# Refining a nanobody against ribosomal protein uL18

The nanobody covers a patch of helices and loops on large ribosomal subunit protein uL18 from Verrucomicrobiota, where small alanines lie among charged and polar side chains. All structures and binding outcomes here are computed, not measured.

Target sequence: MKFLKKKELEQKRRWRVRAKVVGSAERPRLSLCLSNKHIYAQCIDDKLGKTLVSLCSTSKELAGEKLLPNVAGTQALGAKFGEKLKAAGISAVVFDRGSRRYHGCVKSFADAVRAAGINF

Starting nanobody: QLQLVESGGGLVQPGGSLRLSCEASGSISGIDLMAWYRQAPGKQRELVAWISSGGNTYYADSVKGRFTISRDNAKNTVYLQMNSLRPEDTAIYYCAAIESRGDETERHWGKGTPVTVSS

Predicted complex (target, then binder):
């Protein structure tokens, strides 16, 4: 029962991912990428094909603070990225989490961005 | 259902200290982010600090080094220790619980506690 229910939920998440998330100037696409060593966040206007705001975990504007791709690191990056979004005049986004579950690092990042006052 | 009640605000001189408390009507152990916000007259509400269930903290640049957030899950209470207060810290301070429900996040607000920093 539990195993089959979990697999069914994972498949529903995959189906939602196939629906393409498209950003605009009014609600740009918030994209999060986690690699083995880095965290990348971008906010993209898909109509113009332009990245409006970005932040990498190794960026110099983080004053040499090394943010690892874990819960703590994604929380910290999310907080800073939320501040950058507000400074750029962005108050609402569409979150593109890809096929990843809304748990762990993805949730930590998203919650921190929302705490900064960004709506999605 | 969750209710948040702030206390500890008041009038204080520049350089002084205050400790704000936020008592929850229920368990906060399952709530990932507990936060303090503030709203000065004529300004938008802004994030001051948050603390995660795992103990990770965040501070706005304007308060870093002067304010300390903590949480006591056993008492369902969140604290904000405010040191070296400045006139710019004058605001109504709000406690918030930040909960995720599926793909959405809700903020549960307290009613606020006023803080005035003035000579």
């Amino acid at each position: 029962m539990k195993f089959l229910k979990k697999k069914e939920l994972e498949q529903k998440r995959r189906w939602r991912v196939r629906a393409k998330v498209v950003g605009s100037a009014e609600r740009p696409r918030l994209s999060l990428c986690l690699s083995n060593k880095h965290i990348y966040a971008q906010c993209i206007d898909d109509k113009l094909g332009k990245t409006l705001v970005s932040l990498c975990s190794t960026s110099k504007e983080l004053a040499g603070e090394k943010l690892l791709p874990n819960v703590a690191g994604t929380q910290a990056l999310g907080a800073k990225f939320g501040e950058k979004l507000k400074a750029a005049g962005i108050s609402a986004v569409v979150f593109d989490r890809g096929s990843r579950r809304y748990h762990g690092c993805v949730k930590s990042f998203a919650d921190a961005v929302r705490a900064a006052g960004i709506n999605f | 259902q969750l209710q948040l009640v702030e206390s500890g605000g008041g009038l204080v001189q520049p350089g002084g200290s205050l400790r704000l408390s936020c008592e929850a009507s229920g368990s906060i152990s399952g709530i990932d982010l507990m936060a303090w916000y503030r709203q000065a007259p004529g300004k938008q509400r802004e994030l001051v600090a948050w603390i995660s269930s795992g103990g990770n903290t965040y501070y706005a640049d304007s308060v870093k080094g002067r304010f300390t957030i903590s949480r006591d899950n056993a008492k369902n209470t969140v604290y904000l220790q405010m040191n070296s207060l400045r006139p710019e810290d004058t605001a109504i301070y709000y406690c918030a619980a930040i909960e995720s429900r599926g793909d959405e996040t809700e903020r549960h607000w307290g009613k606020g506690t006023p803080v005035t920093v003035s000579s």

Residues are numbered sequentially along each chain, not by an antibody scheme. Each variant is compared with the baseline, the best design so far.

## Variant 1

The binder's Y58, in CDR2, rests against target A79 and hydrogen-bonds to E83. Should I expect Y to R at position 58 to boost binding?

Prediction: No, expect a decline. No reliable binding arrangement emerges. Arginine could in principle pair with E83, but it probably replaces the ring's packing poorly.

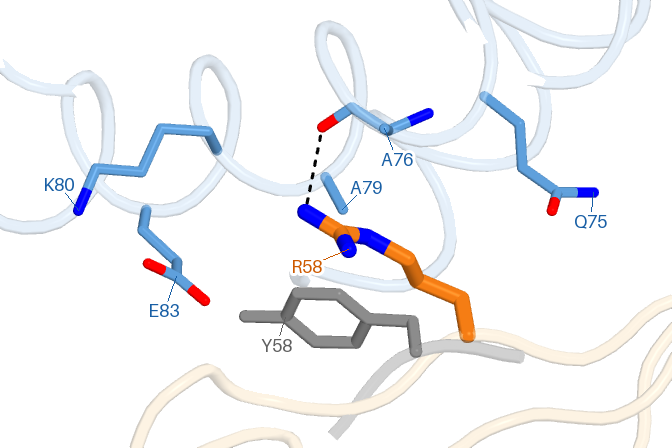
Y to R at position 58 near target A79 and E83, with the old side chain gray, the new one orange and target residues blue. In every panel, a dashed line is a polar contact in that particular model; some don't hold up in repeat predictions, and the text doesn't count them.

## Variant 2

The binder's I98, in CDR3, lies against target A115. Is I to F at position 98 worth pursuing?

Prediction: Yes, it should bind better, and it becomes the baseline. Phenylalanine keeps the A115 contact, perhaps filling the space more fully. Binder Y58 gains packing against target E83, while binder S100 and T105 gain hydrogen bonds to target K107 and D111, respectively. Binder D32 and D61 lose their salt bridges, though D32 also escapes the like charge of target D111.

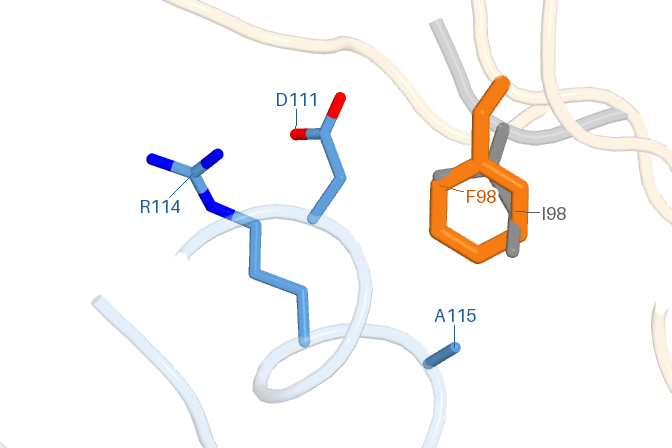
I to F at position 98, with target D111, R114 and A115.

## Variant 3

The binder's S52, in CDR2, only grazes target Q75. Does S to T at position 52 help or hurt?

Prediction: It hurts badly. The nanobody's placement becomes uncertain. So faint a contact does not explain the loss, though the added methyl may crowd its neighbors.

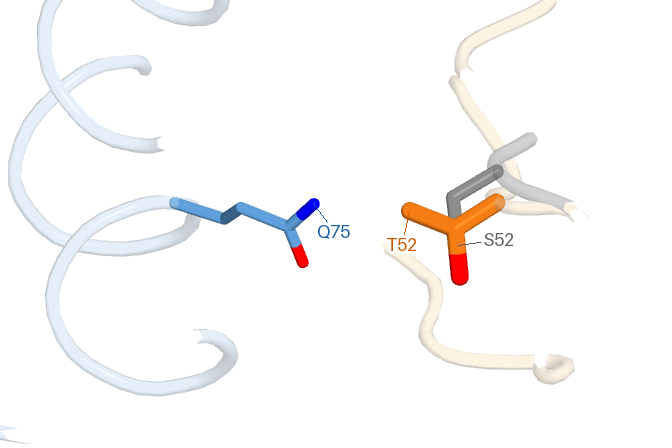
S to T at position 52, beside target Q75.

## Variant 4

The binder's Y58 now contacts target A79 and E83, hydrogen-bonding to the latter. For binding, is Y to T at position 58 an upgrade or a downgrade?

Prediction: A large downgrade, with no dependable complex. Threonine has a hydroxyl but probably lacks the reach, and like arginine it offers no aromatic face.

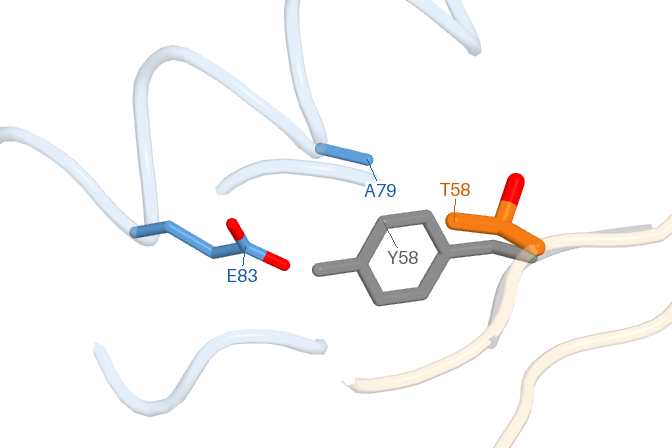
Y to T at position 58, overlaid on the baseline pose near target A79 and E83.

## Variant 5

The binder's R107, in CDR3, hydrogen-bonds to the backbone of target R114. Should I expect R to S at position 107 to boost binding?

Prediction: No, expect a steep decline. The binding geometry is unresolved, plausibly because serine is too short to reach that backbone.

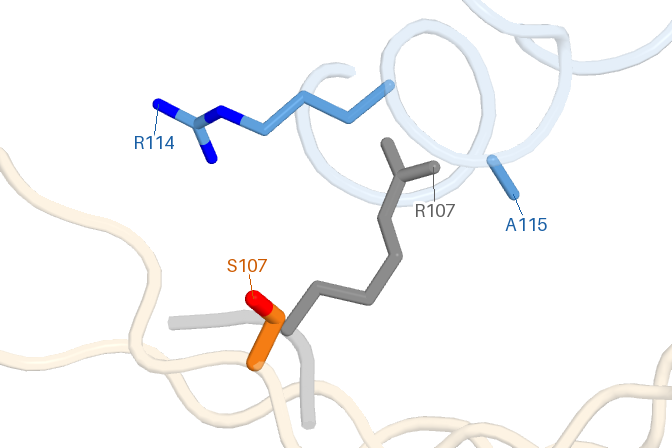
R to S at position 107, overlaid on the baseline pose near target R114 and A115.

## Variant 6

The binder's F98 sits against target A115. Is F to L at position 98 worth pursuing?

Prediction: No, it should bind far worse. No convincing fit appears. Leucine is also hydrophobic, which suggests that the ring's size or shape matters.

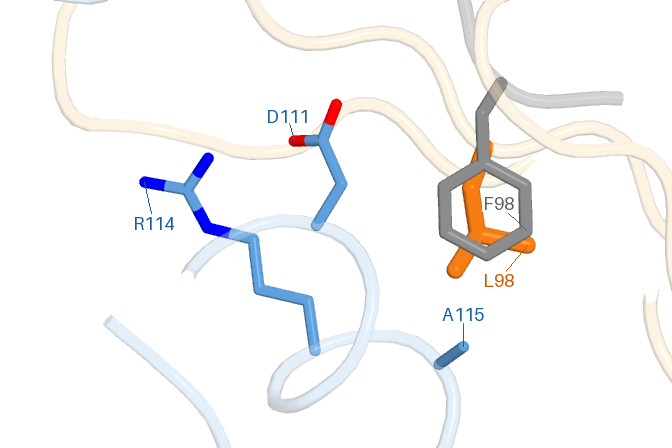
F to L at position 98, with target D111, R114 and A115.

## Variant 7

With the binder's F98 still covering target A115, does F to K at position 98 help or hurt?

Prediction: It hurts greatly, leaving the docking in doubt. Lysine likely brings an unwelcome positive charge to a nonpolar contact near target R114.

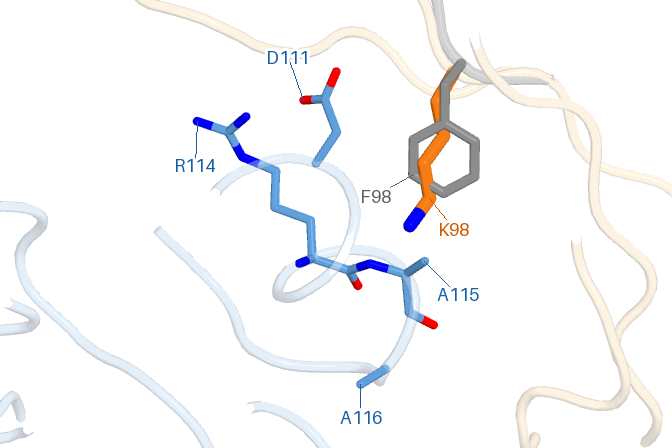
F to K at position 98, overlaid on the baseline pose near target D111, R114 and A115.

## Variant 8

The binder's R107 donates a hydrogen bond to the target backbone at R114. Is R to F at position 107 an upgrade or a downgrade?

Prediction: A severe downgrade. The nanobody cannot be placed reliably. Phenylalanine's side chain has no hydrogen-bond donor, and bulk alone seems insufficient.

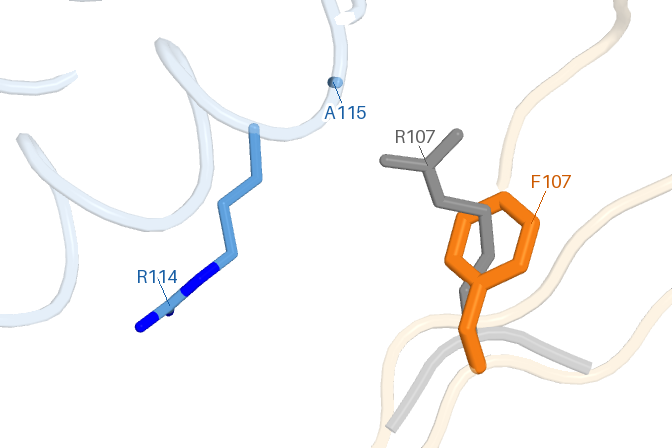
R to F at position 107, overlaid on the baseline pose near target R114 and A115.

## Variant 9

The binder's F98 makes a nonpolar contact with target A115. Should I expect F to M at position 98 to boost binding?

Prediction: No, expect a sharp decline and no settled orientation. With isoleucine, leucine, lysine and methionine all trailing phenylalanine, a flat, rigid ring appears to suit this spot.

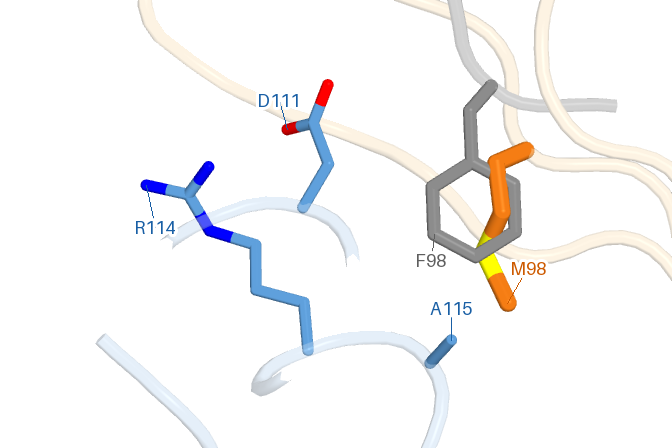
F to M at position 98, with target D111, R114 and A115.

## Variant 10

The binder's T105, in CDR3, touches and hydrogen-bonds to target D111. Is T to V at position 105 worth pursuing?

Prediction: No, it should bind worse. The complex is poorly defined. Valine has nearly threonine's shape, so the missing hydroxyl is the likely cause.

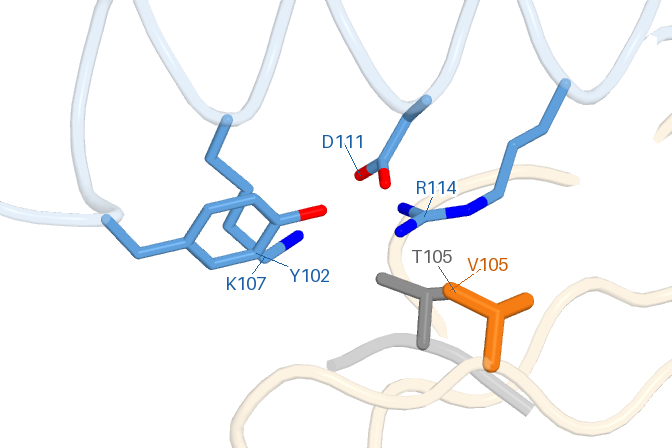
T to V at position 105, with target Y102, K107, D111 and R114.

## Variant 11

The baseline's T105 retains its hydrogen bond to target D111. Does T to Y at position 105 help or hurt?

Prediction: It helps, and the mutation is carried forward. The nanobody shifts, with Y105 lying against target Y102 and R114 and forming a backbone-to-backbone hydrogen bond with target F120. Binder D32 regains its salt bridge to target K107, again near D111, and binder W50 adds packing against D111.

The ring's broad contact probably helps offset three losses: binder Y58 and F98 stop packing against target E83 and A115, respectively, and binder S100 loses its bond to target K107.

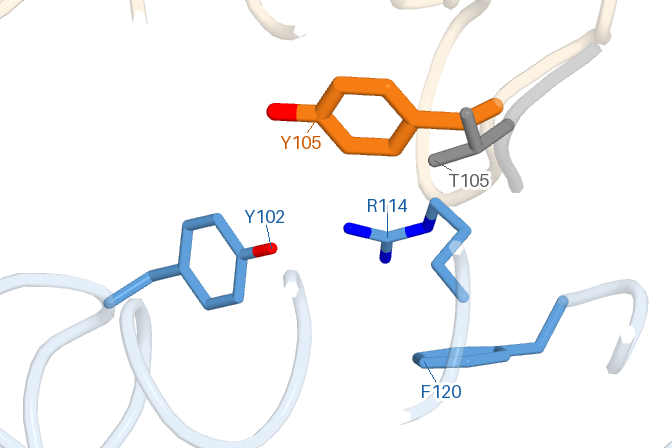
T to Y at position 105 near target Y102, R114 and F120, with the old binder overlaid on the new pose.

## Variant 12

The binder's R107 still bonds to the backbone of target R114. Is R to T at position 107 an upgrade or a downgrade?

Prediction: A downgrade. Threonine hydrogen-bonds to R114, but the nanobody moves. Binder D32 trades its salt bridge with target K107 for a hydrogen bond to Q75, and binder W50 leaves target D111. New contacts from binder G30 to target K107 and binder Y37 to target A115 apparently do not compensate.

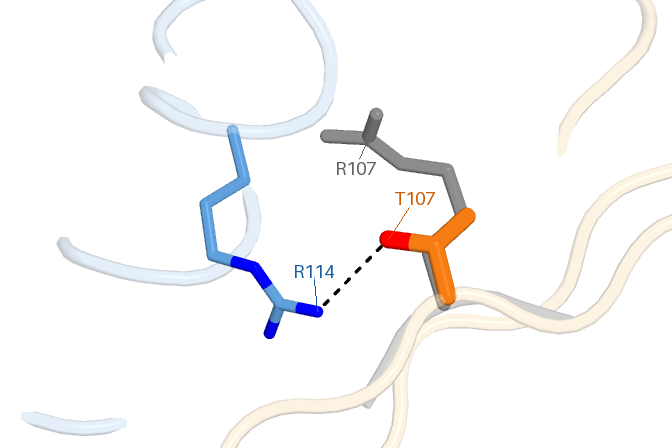
R to T at position 107 beside target R114, with the old binder overlaid on the new pose.

## Variant 13

The binder's R107 presents a positive group to the backbone of target R114. Should I expect R to E at position 107 to boost binding?

Prediction: No, expect a major decline. No trustworthy arrangement is found. Glutamate might seem a partner for R114, but it cannot donate the hydrogen bond to the backbone, which probably matters more.

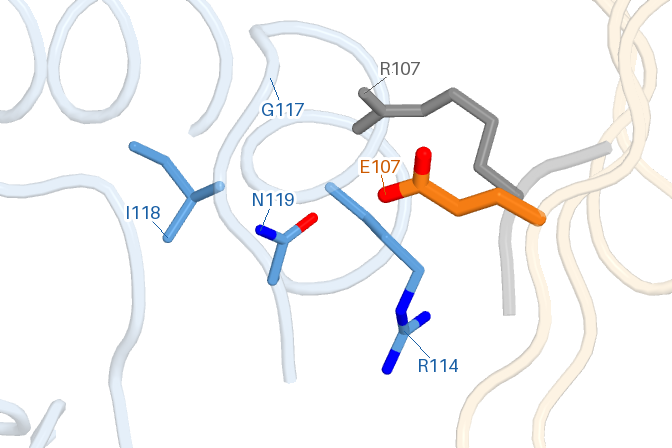
R to E at position 107, overlaid on the baseline pose near target R114, G117, I118 and N119.

## Variant 14

The binder's G54, in CDR2, has no consistent target contact. Is G to E at position 54 worth pursuing?

Prediction: Yes, it should bind better, and it becomes the baseline. Glutamate lies against target K107 and forms a salt bridge with it. That pairing seems to outweigh both the nearby negative charge of target D111 and a lost hydrogen bond between binder N56 and target Q75.

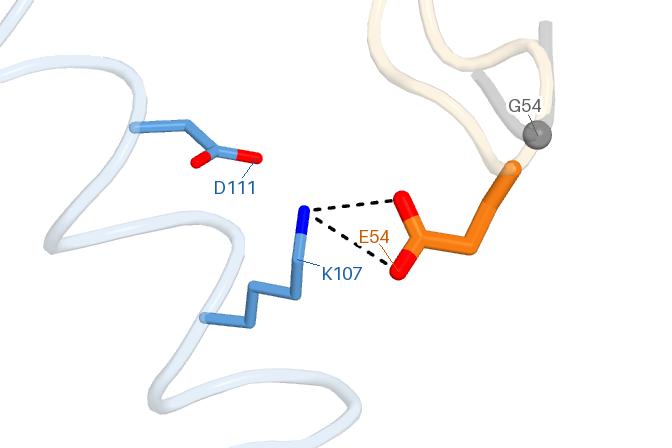
G to E at position 54, with target K107 and D111.

## Variant 15

The binder's Y105 nestles against target Y102 and R114, its backbone bonded to that of F120. Does Y to D at position 105 help or hurt?

Prediction: It hurts severely. Aspartate hydrogen-bonds to the F120 backbone, and binder R107 gains a bond to the backbone of target I118. However, the ring's packing disappears, and binder E104 loses its salt bridge with target R27 and its contact with F120. Those losses likely dominate.

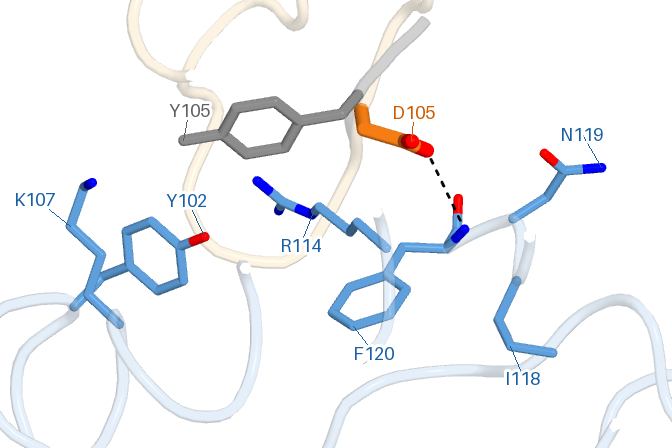
Y to D at position 105, with target Y102, R114, I118 and F120.

## Variant 16

The binder's D103, in CDR3, now only brushes target R97. Is D to Y at position 103 an upgrade or a downgrade?

Prediction: Neither; it is roughly a sideways move, and the baseline stays. Tyrosine finds no lasting contact, so there is probably little gained or lost.

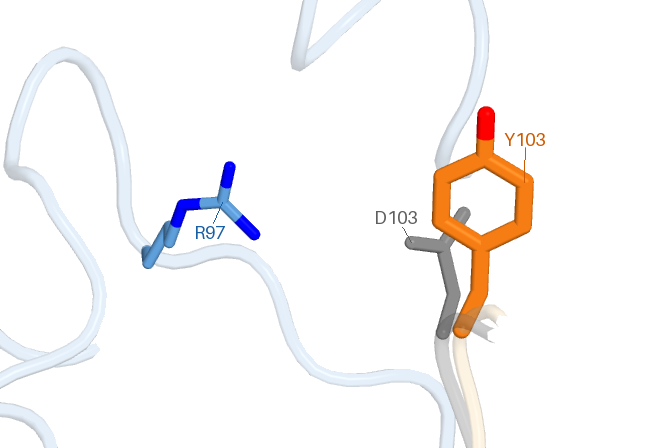
D to Y at position 103, near target R97.

## Variant 17

The binder's E99, in CDR3, has no regular partner on the target. Should I expect E to L at position 99 to boost binding?

Prediction: No, expect essentially no change. Leucine does not engage the target either, and the mutation is not kept.

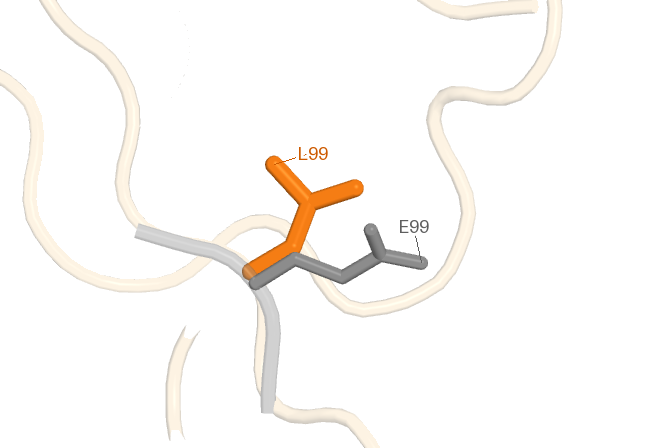
E to L at position 99, with no target residue close enough to show.

## Which design comes out best?

The best design combines I to F at position 98, T to Y at position 105 and G to E at position 54. It is predicted to bind far better than the start, with moderate confidence in the modelled interface.

Final nanobody: QLQLVESGGGLVQPGGSLRLSCEASGSISGIDLMAWYRQAPGKQRELVAWISSEGNTYYADSVKGRFTISRDNAKNTVYLQMNSLRPEDTAIYYCAAFESRGDEYERHWGKGTPVTVSS

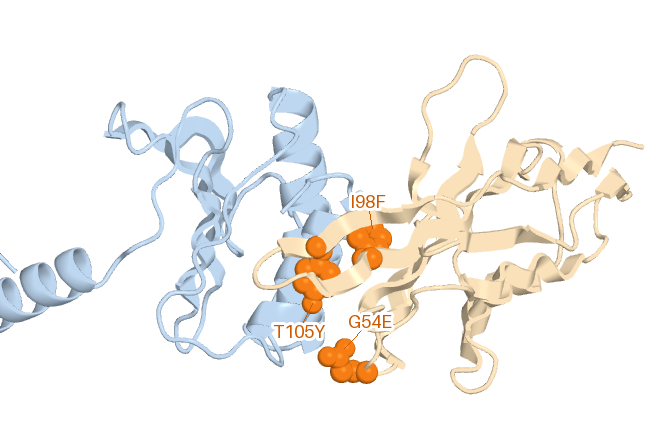
The whole final complex, with the target pale blue, the binder pale orange and side chains that differ from the start as orange spheres.

## What does this target want from a binder?

The predictions favor aromatic rings at three binder positions. In the final model, Y58 covers target Q75 and A79, F98 meets target R114, and Y105 lies against target Y102 and R114. Binder L33, Y37, L47 and W50 add contacts along the target helix from D111 to A115, although no variant tests them.

Around this packing, the predictions favor well-placed polar groups: glutamate at binder position 54 to pair with target K107, and arginine at binder position 107 to reach the backbone of target R114. Binder D32 and E104 supply further salt bridges to target K107 and R27.

They argue against swapping the three rings for nonaromatic side chains, replacing binder R107, or enlarging binder S52 even to threonine. The mutations tried at binder positions 99 and 103, which have little contact with the target, offer no expected gain.